The target is ThiS from Aeromonadales, a small sulfur carrier protein of thiamine biosynthesis. The binding site spans strand residues, part of a helix and the neighboring loops. The binder is a 126-residue nanobody, and both chains are numbered sequentially, without an antibody numbering scheme. All structures and binding effects described here are computed, not measured.

Target sequence: MKIRFNQEKDIELKDGTTLIELLKELGLYKDGVAVAIDESIVKKADFENYVLKDGMNVDIFNMVSGG

Starting nanobody sequence: QVQLQESGGGLVQAGGSLTLSCAVSGLTFSSVPMGWFRQAPGKEREFVAAIWASGVITYYTDSVKGRFTISRDNAKNTVFLQMNSLKPEDTAVYYCAAIYDSLLDSVERPSRVDYWGQGTQVTVSS

Co-folded model of the target and the binder:
């Protein structure tokens, strides 16, 4: 399946890939990370169970000040 | 003493298929994103495909999407490029690459590659 990452790149994922798997693989699963999917914030408690779907726009950014 | 050794190149007719392999030693392969780049005569080395450490994430340049498949076998420290529906414009030397800091916004840049293989020639005749 295919997603759009940070409004720049289309990347391919195995079907059934979760948001937490994506973050861990890219080295982005850290405190202060925020995720928007199709411009809606995903709560951190939902990362583990959030199954990514074909055509989603995934934006990943840091919200931690001073870092 | 990191070594990347490509194999599987050769001469093939347009529409044909080849599988490239890259054997990797001297690094913790299962923790390292890998990629394939290619260089046609008279051109700069260009990105073809990347695969992240577990194989969950792959990324391709537009001109090979749907035709090429990157994969890896972490038990054998090997990365592969399956090339189908080959075209004469795919003719190039193909290089295996190891990219420790593979950010999606910079993975396509040859300057971000930490280790290169020696290259294997792929020639597609019309």
């Amino acid at each position: 399946m295919k997603i759009r990452f940070n409004q720049e790149k289309d990347i391919e994922l195995k079907d059934g890939t979760t948001l937490i798997e994506l973050l861990k693989e890219l080295g982005l699963y850290k405190d202060g990370v925020a995720v928007a999917i199709d411009e809606s914030i995903v709560k951190k408690a939902d990362f583990e169970n959030y199954v990514l779907k074909d055509g989603m726009n995934v934006d990943i950014f840091n919200m931690v000040s001073g870092g | 003493q990191v070594q990347l050794q490509e194999s599987g190149g050769g001469l093939v007719q347009a529409g044909g298929s080849l599988t490239l392999s890259c054997a990797v030693s001297g690094l913790t392969f299962s923790s390292v994103p890998m990629g394939w780049f290619r260089q046609a005569p008279g051109k700069e080395r260009e990105f073809v495909a990347a695969i992240w450490a577990s194989g969950v994430i792959t990324y391709y340049t537009d001109s090979v999407k749907g035709r090429f498949t990157i994969s890896r076998d972490n038990a054998k420290n090997t990365v592969f490029l399956q090339m189908n529906s080959l075209k004469p414009e795919d003719t190039a030397v193909y290089y295996c690459a190891a990219i420790y800091d593979s950010l999606l916004d910079s993975v396509e840049r040859p300057s971000r590659v930490d280790y290169w293989g020696q290259g294997t020639q792929v020639t597609v005749s019309s």

At the start, the binder's CDR2 loop lies along target residues K9 to K14 and reaches helix residues L22, E25 and L26, while CDR3 meets F5, K9, I11 and L26. Replacements always refer to the binder. Each design is built from and compared with the current lead, initially the starting nanobody.

## Design 1

What do S54D, G55R, I57L and L104A do together? Computed binding goes down sharply, and the binder cannot be placed reliably. In the lead, S54 hydrogen-bonds to target E25, while I57 and L104 cover hydrophobic residues. Aspartate may repel E25 and alanine offers less surface, but the effects cannot be separated.

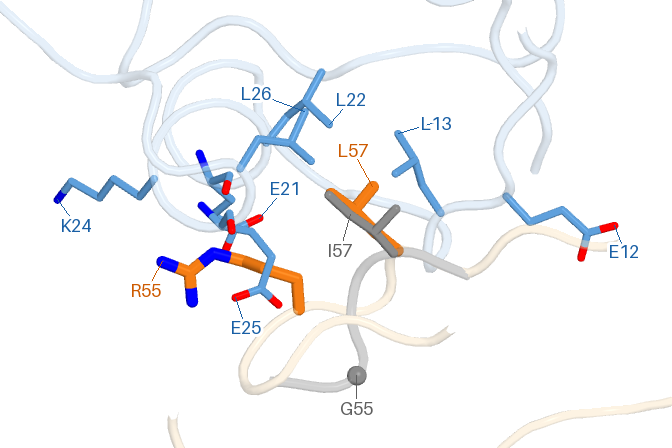
I57L and G55R overlaid on the lead's pose near target L13, L22, E25 and L26, with old side chains gray, new ones orange and target residues blue. Dashes in these pictures mark polar contacts in a single prediction; a bond that most other predictions lack is treated as absent in the text.

## Design 2

How do S54K, G55E, I57P and L104I fare? They bring a large predicted loss, with no dependable model of the complex. Among several possible causes, proline may distort the CDR2 backbone where I57 rests against target I11, L13 and the helix.

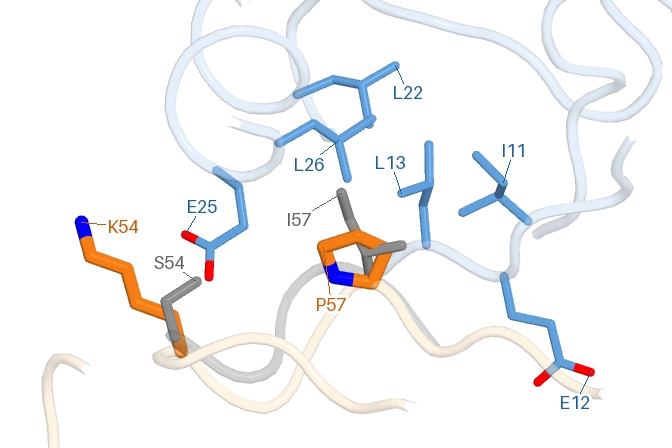
I57P and S54K with target I11, L13, L22, E25 and L26.

## Design 3

What about G55R alone? It is predicted to impair binding, leaving the pose uncertain. G55 only grazes target K14 and E25, so lost contacts explain little. The loop may need glycine's backbone freedom.

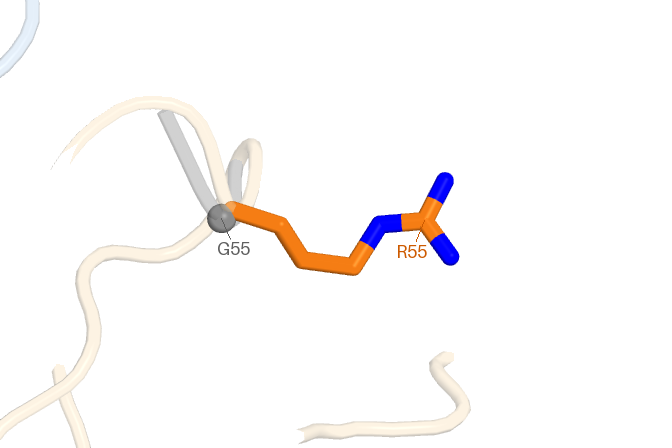
G55R, with no target residue near enough to draw.

## Design 4

Does D105T in CDR3 matter? Computed binding is essentially unchanged, and the lead stays. Both aspartate and threonine merely brush target E8 and K9, so the charge seems to contribute little in this setting.

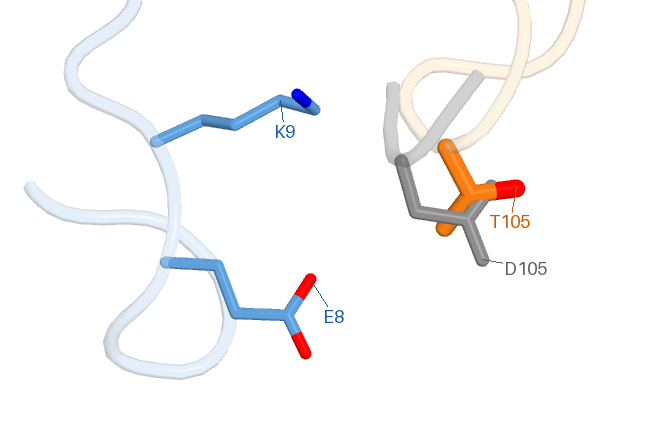
D105T beside target E8 and K9.

## Design 5

What follows from A53V, G55Y, V56Y and Y59V? The calculation strongly disfavors them and finds no trustworthy pose. In the lead, V56 makes a backbone hydrogen bond with target K14, and Y59 lies against K9, D10 and I11. Added bulk at 53, 55 and 56 may crowd the loop.

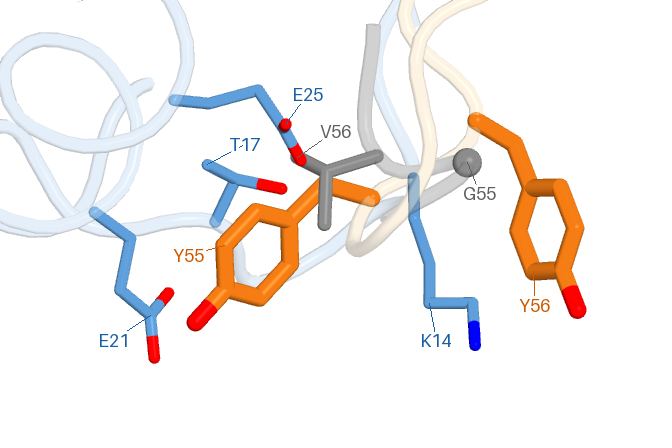
G55Y and V56Y with target K14, T17, E21 and E25.

## Design 6

What does Y59L change? Predicted binding holds about level, and the replacement is not kept. Leucine only skims target K9, D10 and I11, where tyrosine sat closely. Meanwhile, binder S102 gains contact with L26 and hydrogen bonds to the backbone of L26 and G27, perhaps compensating.

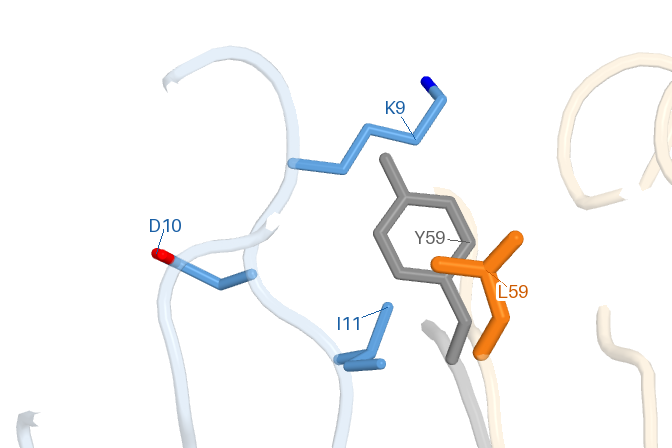
Y59L beside target K9, D10 and I11.

## Design 7

How does the combination of S54K, T58A, Y59N and D105G perform? It is expected to hurt binding, and its placement is unclear. It removes the serine hydroxyl that bonds to target E25 and the ring beside I11. Alanine may also hold the backbone less well against E12.

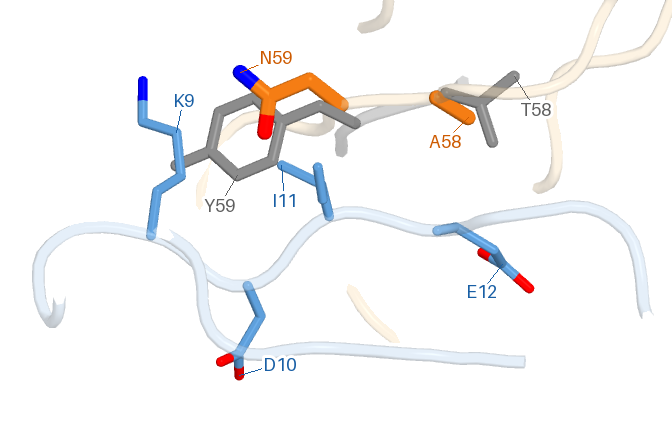
Y59N and T58A with target K9, D10, I11 and E12.

## Design 8

What happens with S54Y alone? Computed binding goes down, and no convincing pose emerges. Serine hydrogen-bonds to target E25 through both backbone and side chain. Tyrosine also has a hydroxyl, but probably holds it too far out to do the same job.

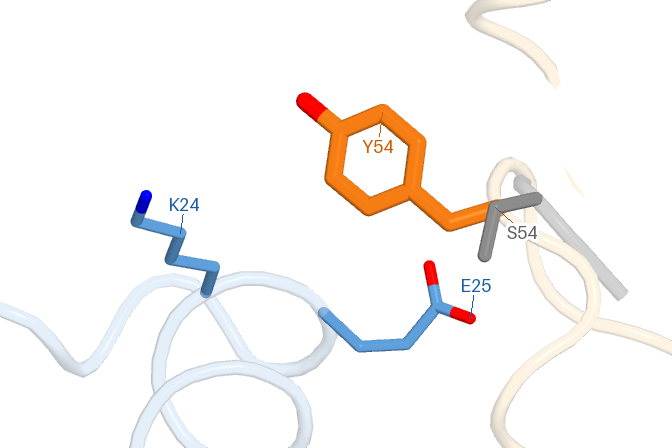
S54Y near target K24 and E25.

## Design 9

What is the effect of I57V? It gives a predicted gain and becomes the current lead. Valine keeps contact with target I11, L13 and E25 but no longer reaches L22 or L26. Fewer contacts do not explain a gain, though the shorter branched side chain may let CDR2 settle more comfortably.

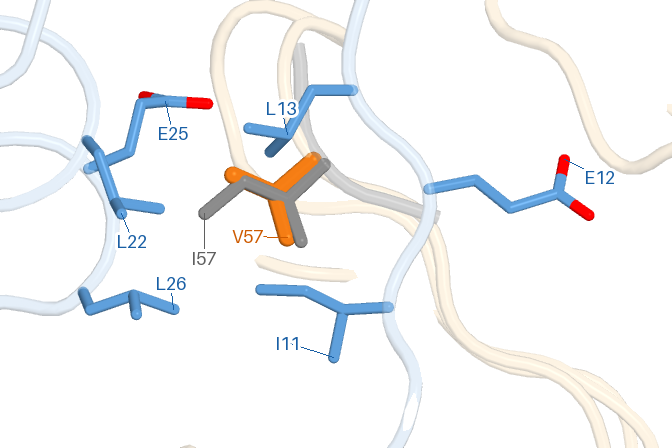
I57V with target I11, L13, L22, E25 and L26.

## Design 10

Where do S54R, V56I, Y59W and D105Y lead? They are predicted to impair binding severely, and the binder has no clear placement. Every side chain grows, and those at 54 and 56 may crowd the hydrogen bonds to target E25 and K14.

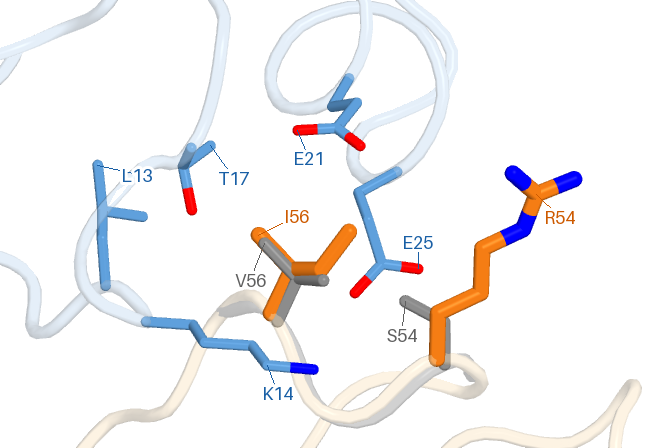
V56I and S54R with target K14, T17, E21 and E25.

## Design 11

What comes of V56A, T58R, Y59D and L104I? Computed binding goes up, and all four pass into the current lead. R58 keeps the backbone bond with target E12 and adds a salt bridge to it, while D59 pairs with K9 and still touches I11. A56 retains its backbone bond with K14 but leaves T17.

In CDR3, I104 keeps F5 and trades K9 and I11 for L26, while binder S102 and L103 now meet L26 and L28. Complementary charges plausibly help, though no replacement is tested alone.

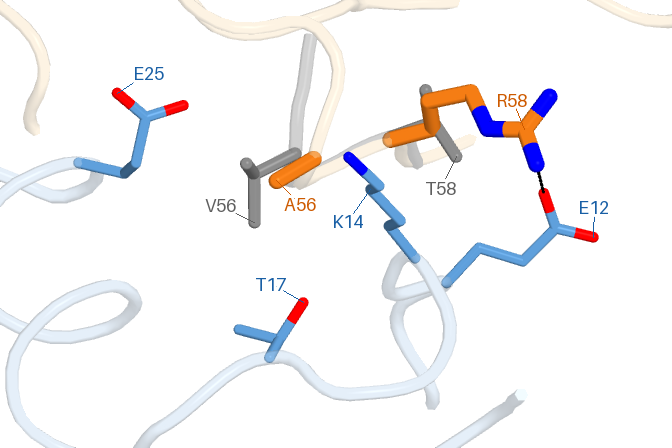
V56A and T58R with target E12, K14, T17 and E25.

## Design 12

How do A56W, R58Y, S102M and L103N compare? Computed binding falls steeply, with no reliable pose. Tyrosine cannot form a salt bridge with target E12, polar asparagine is a poor partner for L28, and tryptophan may not fit beside K14. Any of these could contribute.

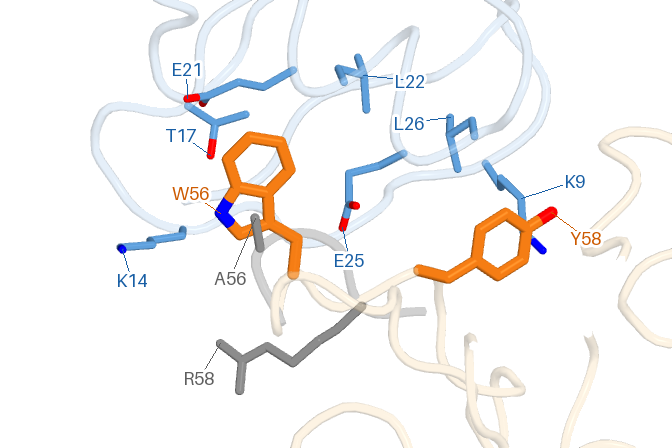
A56W and R58Y overlaid on the lead's pose, with target K14, T17, E25 and L26.

## Design 13

What about A56Y, V57K, D59Y and L103M? This set is strongly disfavored by the calculation, and its position on the target is unresolved. Lysine puts a charge where valine meets hydrophobic target L13, and tyrosine may crowd the backbone bond with K14.

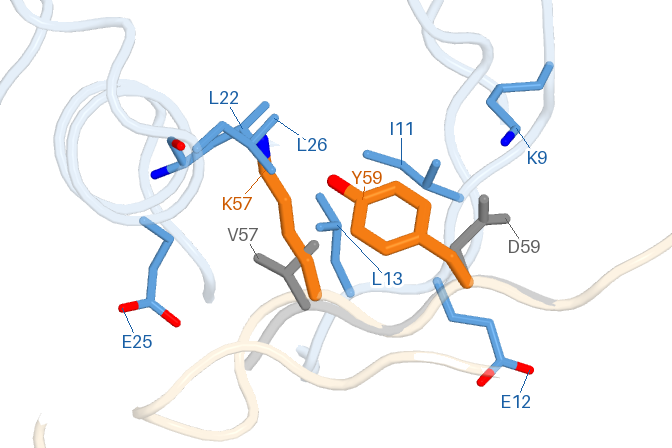
D59Y and V57K overlaid on the lead's pose, with target K9, I11, L13 and E25.

## Design 14

What does R58P do by itself? The predicted loss is large, and the complex cannot be modelled with confidence. Proline has neither a backbone NH to donate nor a positive charge, so it probably disrupts both the backbone pairing and the salt bridge with target E12.

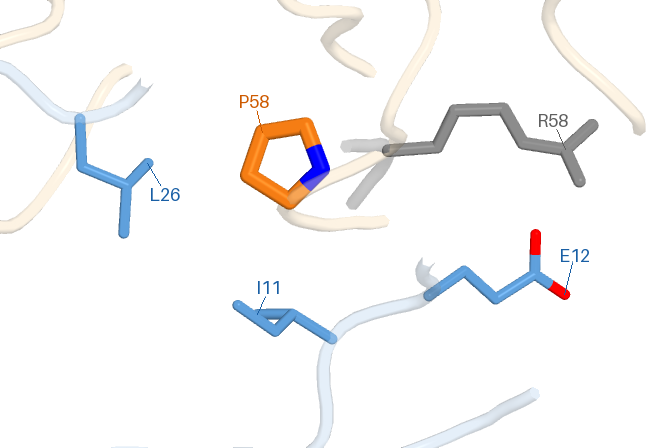
R58P overlaid on the lead's pose, with target I11, E12 and L26.

## Design 15

How do S54E, A56I, R58L and I104V work out? They are expected to hurt binding greatly and yield no settled pose. Glutamate would face target E25 with a like charge, leucine cannot pair with E12's charge, and valine offers F5 and L26 less surface. Their separate shares are unknown.

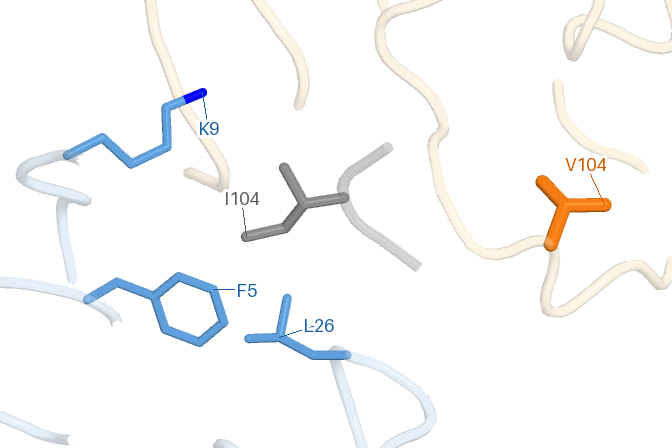
I104V overlaid on the lead's pose, with target F5, K9 and L26.

## Design 16

What results from V57A, S102P, L103M and E108P? Computed binding drops a long way, and the pose is doubtful. Alanine may be too small to cover target L13, and replacing E108 removes a salt bridge with K9, although neither is isolated here.

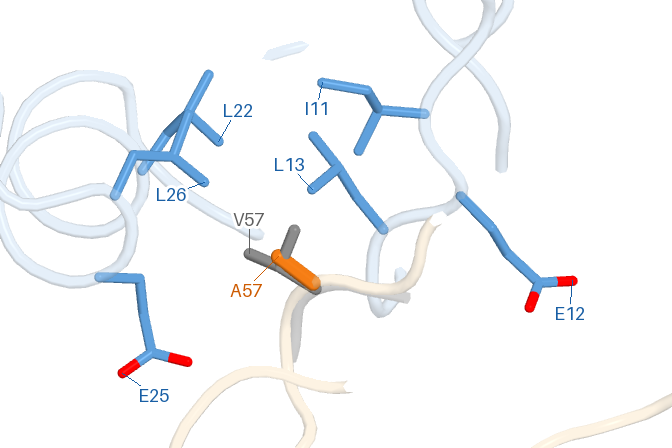
V57A with target I11, L13, L22, E25 and L26.

## Design 17

What do P33V, D59Y, S102P and S111G bring? They are predicted to improve binding and become the current lead. The restored Y59 rests against target K9, giving up aspartate's salt bridge and I11 contact, while binder D105 now pairs with K9. Framework K65 gains a salt bridge with target D10, and I104 shifts from L26 to I11.

P102 touches L26 as serine did, and positions 33 and 111 make no lasting target contact. The gain may reflect loop reshaping. D59Y and S102P also appeared in designs with large predicted losses, so a group's result does not settle each member's worth.

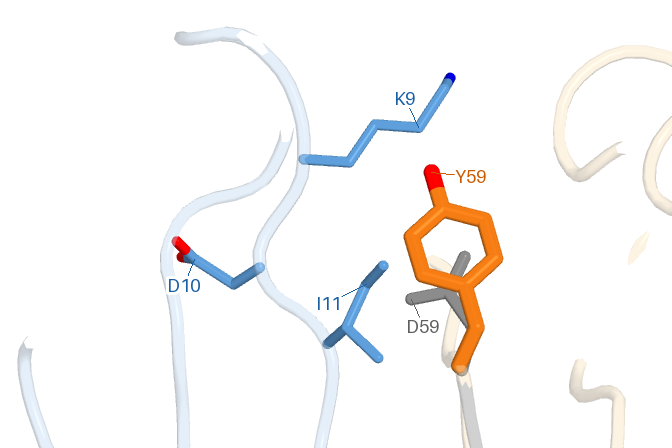
D59Y beside target K9, D10 and I11.

## Design 18

What is the outcome of W52Y, A56F, R58K and D105K? Computed binding goes down sharply. Y52 still meets target E25 and L26, and I104 regains L26. However, F56 touches K14 without the backbone bond, K58 keeps only its backbone bond to E12, and K105 loses the pairing with K9. These lost polar contacts probably matter together.

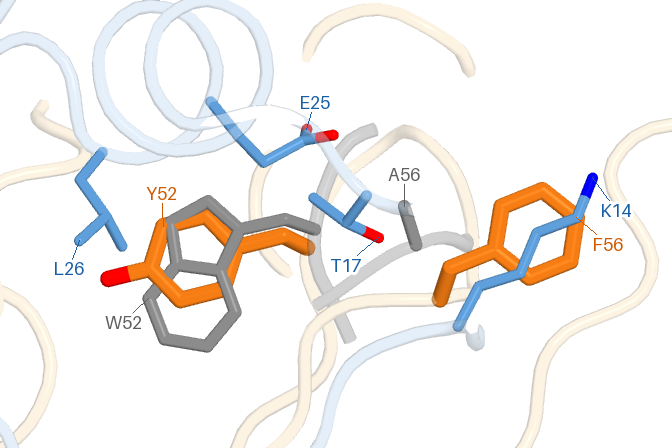
A56F and W52Y with target K14, T17, E25 and L26.

## Design 19

How do R58I, L103F, I104V and D105S fare? The result is a predicted loss. I58 keeps the backbone bond with target E12, but the salt bridges from 58 to E12 and from 105 to K9 disappear. F103 adds contact with G27, V104 trades I11 for L26, and Y59 hydrogen-bonds to K9, apparently without making up the difference.

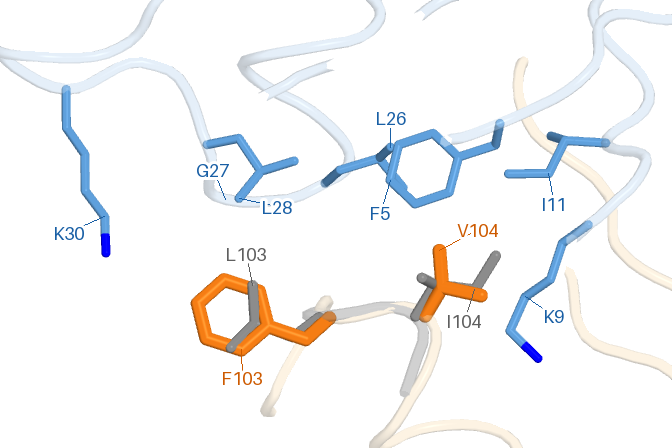
I104V and L103F with target F5, K9, I11, L26, G27 and L28.

## The final design and its site

Design 17 is the best overall, with a confidently modelled interface and a large predicted gain over the start. It carries P33V, V56A, I57V, T58R, S102P, L104I and S111G.

Final nanobody sequence: QVQLQESGGGLVQAGGSLTLSCAVSGLTFSSVVMGWFRQAPGKEREFVAAIWASGAVRYYTDSVKGRFTISRDNAKNTVFLQMNSLKPEDTAVYYCAAIYDPLIDSVERPGRVDYWGQGTQVTVSS

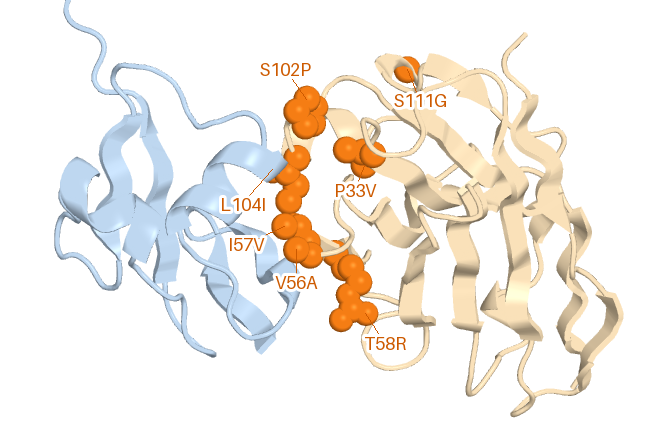
The final complex, with the target pale blue, the binder pale orange and side chains that differ from the start as orange spheres.

The predictions favor a compact CDR2 whose backbone bonds to target E12 and K14 through positions 58 and 56. They favor serine at 54 for E25, glycine at 55, a small residue at 56, and valine over isoleucine at 57 beside L13. Hydrophobic cover comes from binder W52 and P102 at L26, L103 at L28, and I104 at F5 and I11, while Y59 and Y60 lie against K9 and E12.

The favored charges complement the target's strand: R58 for E12, K65 for D10, and D105 and E108 for K9. Most of these preferences are inferred from contacts and grouped replacements. The clearest things to avoid, each disfavored on its own by the calculation, are tyrosine at 54, arginine at 55 and proline at 58. Bulky residues at 56 and the removal of several salt bridges at once also accompany predicted losses.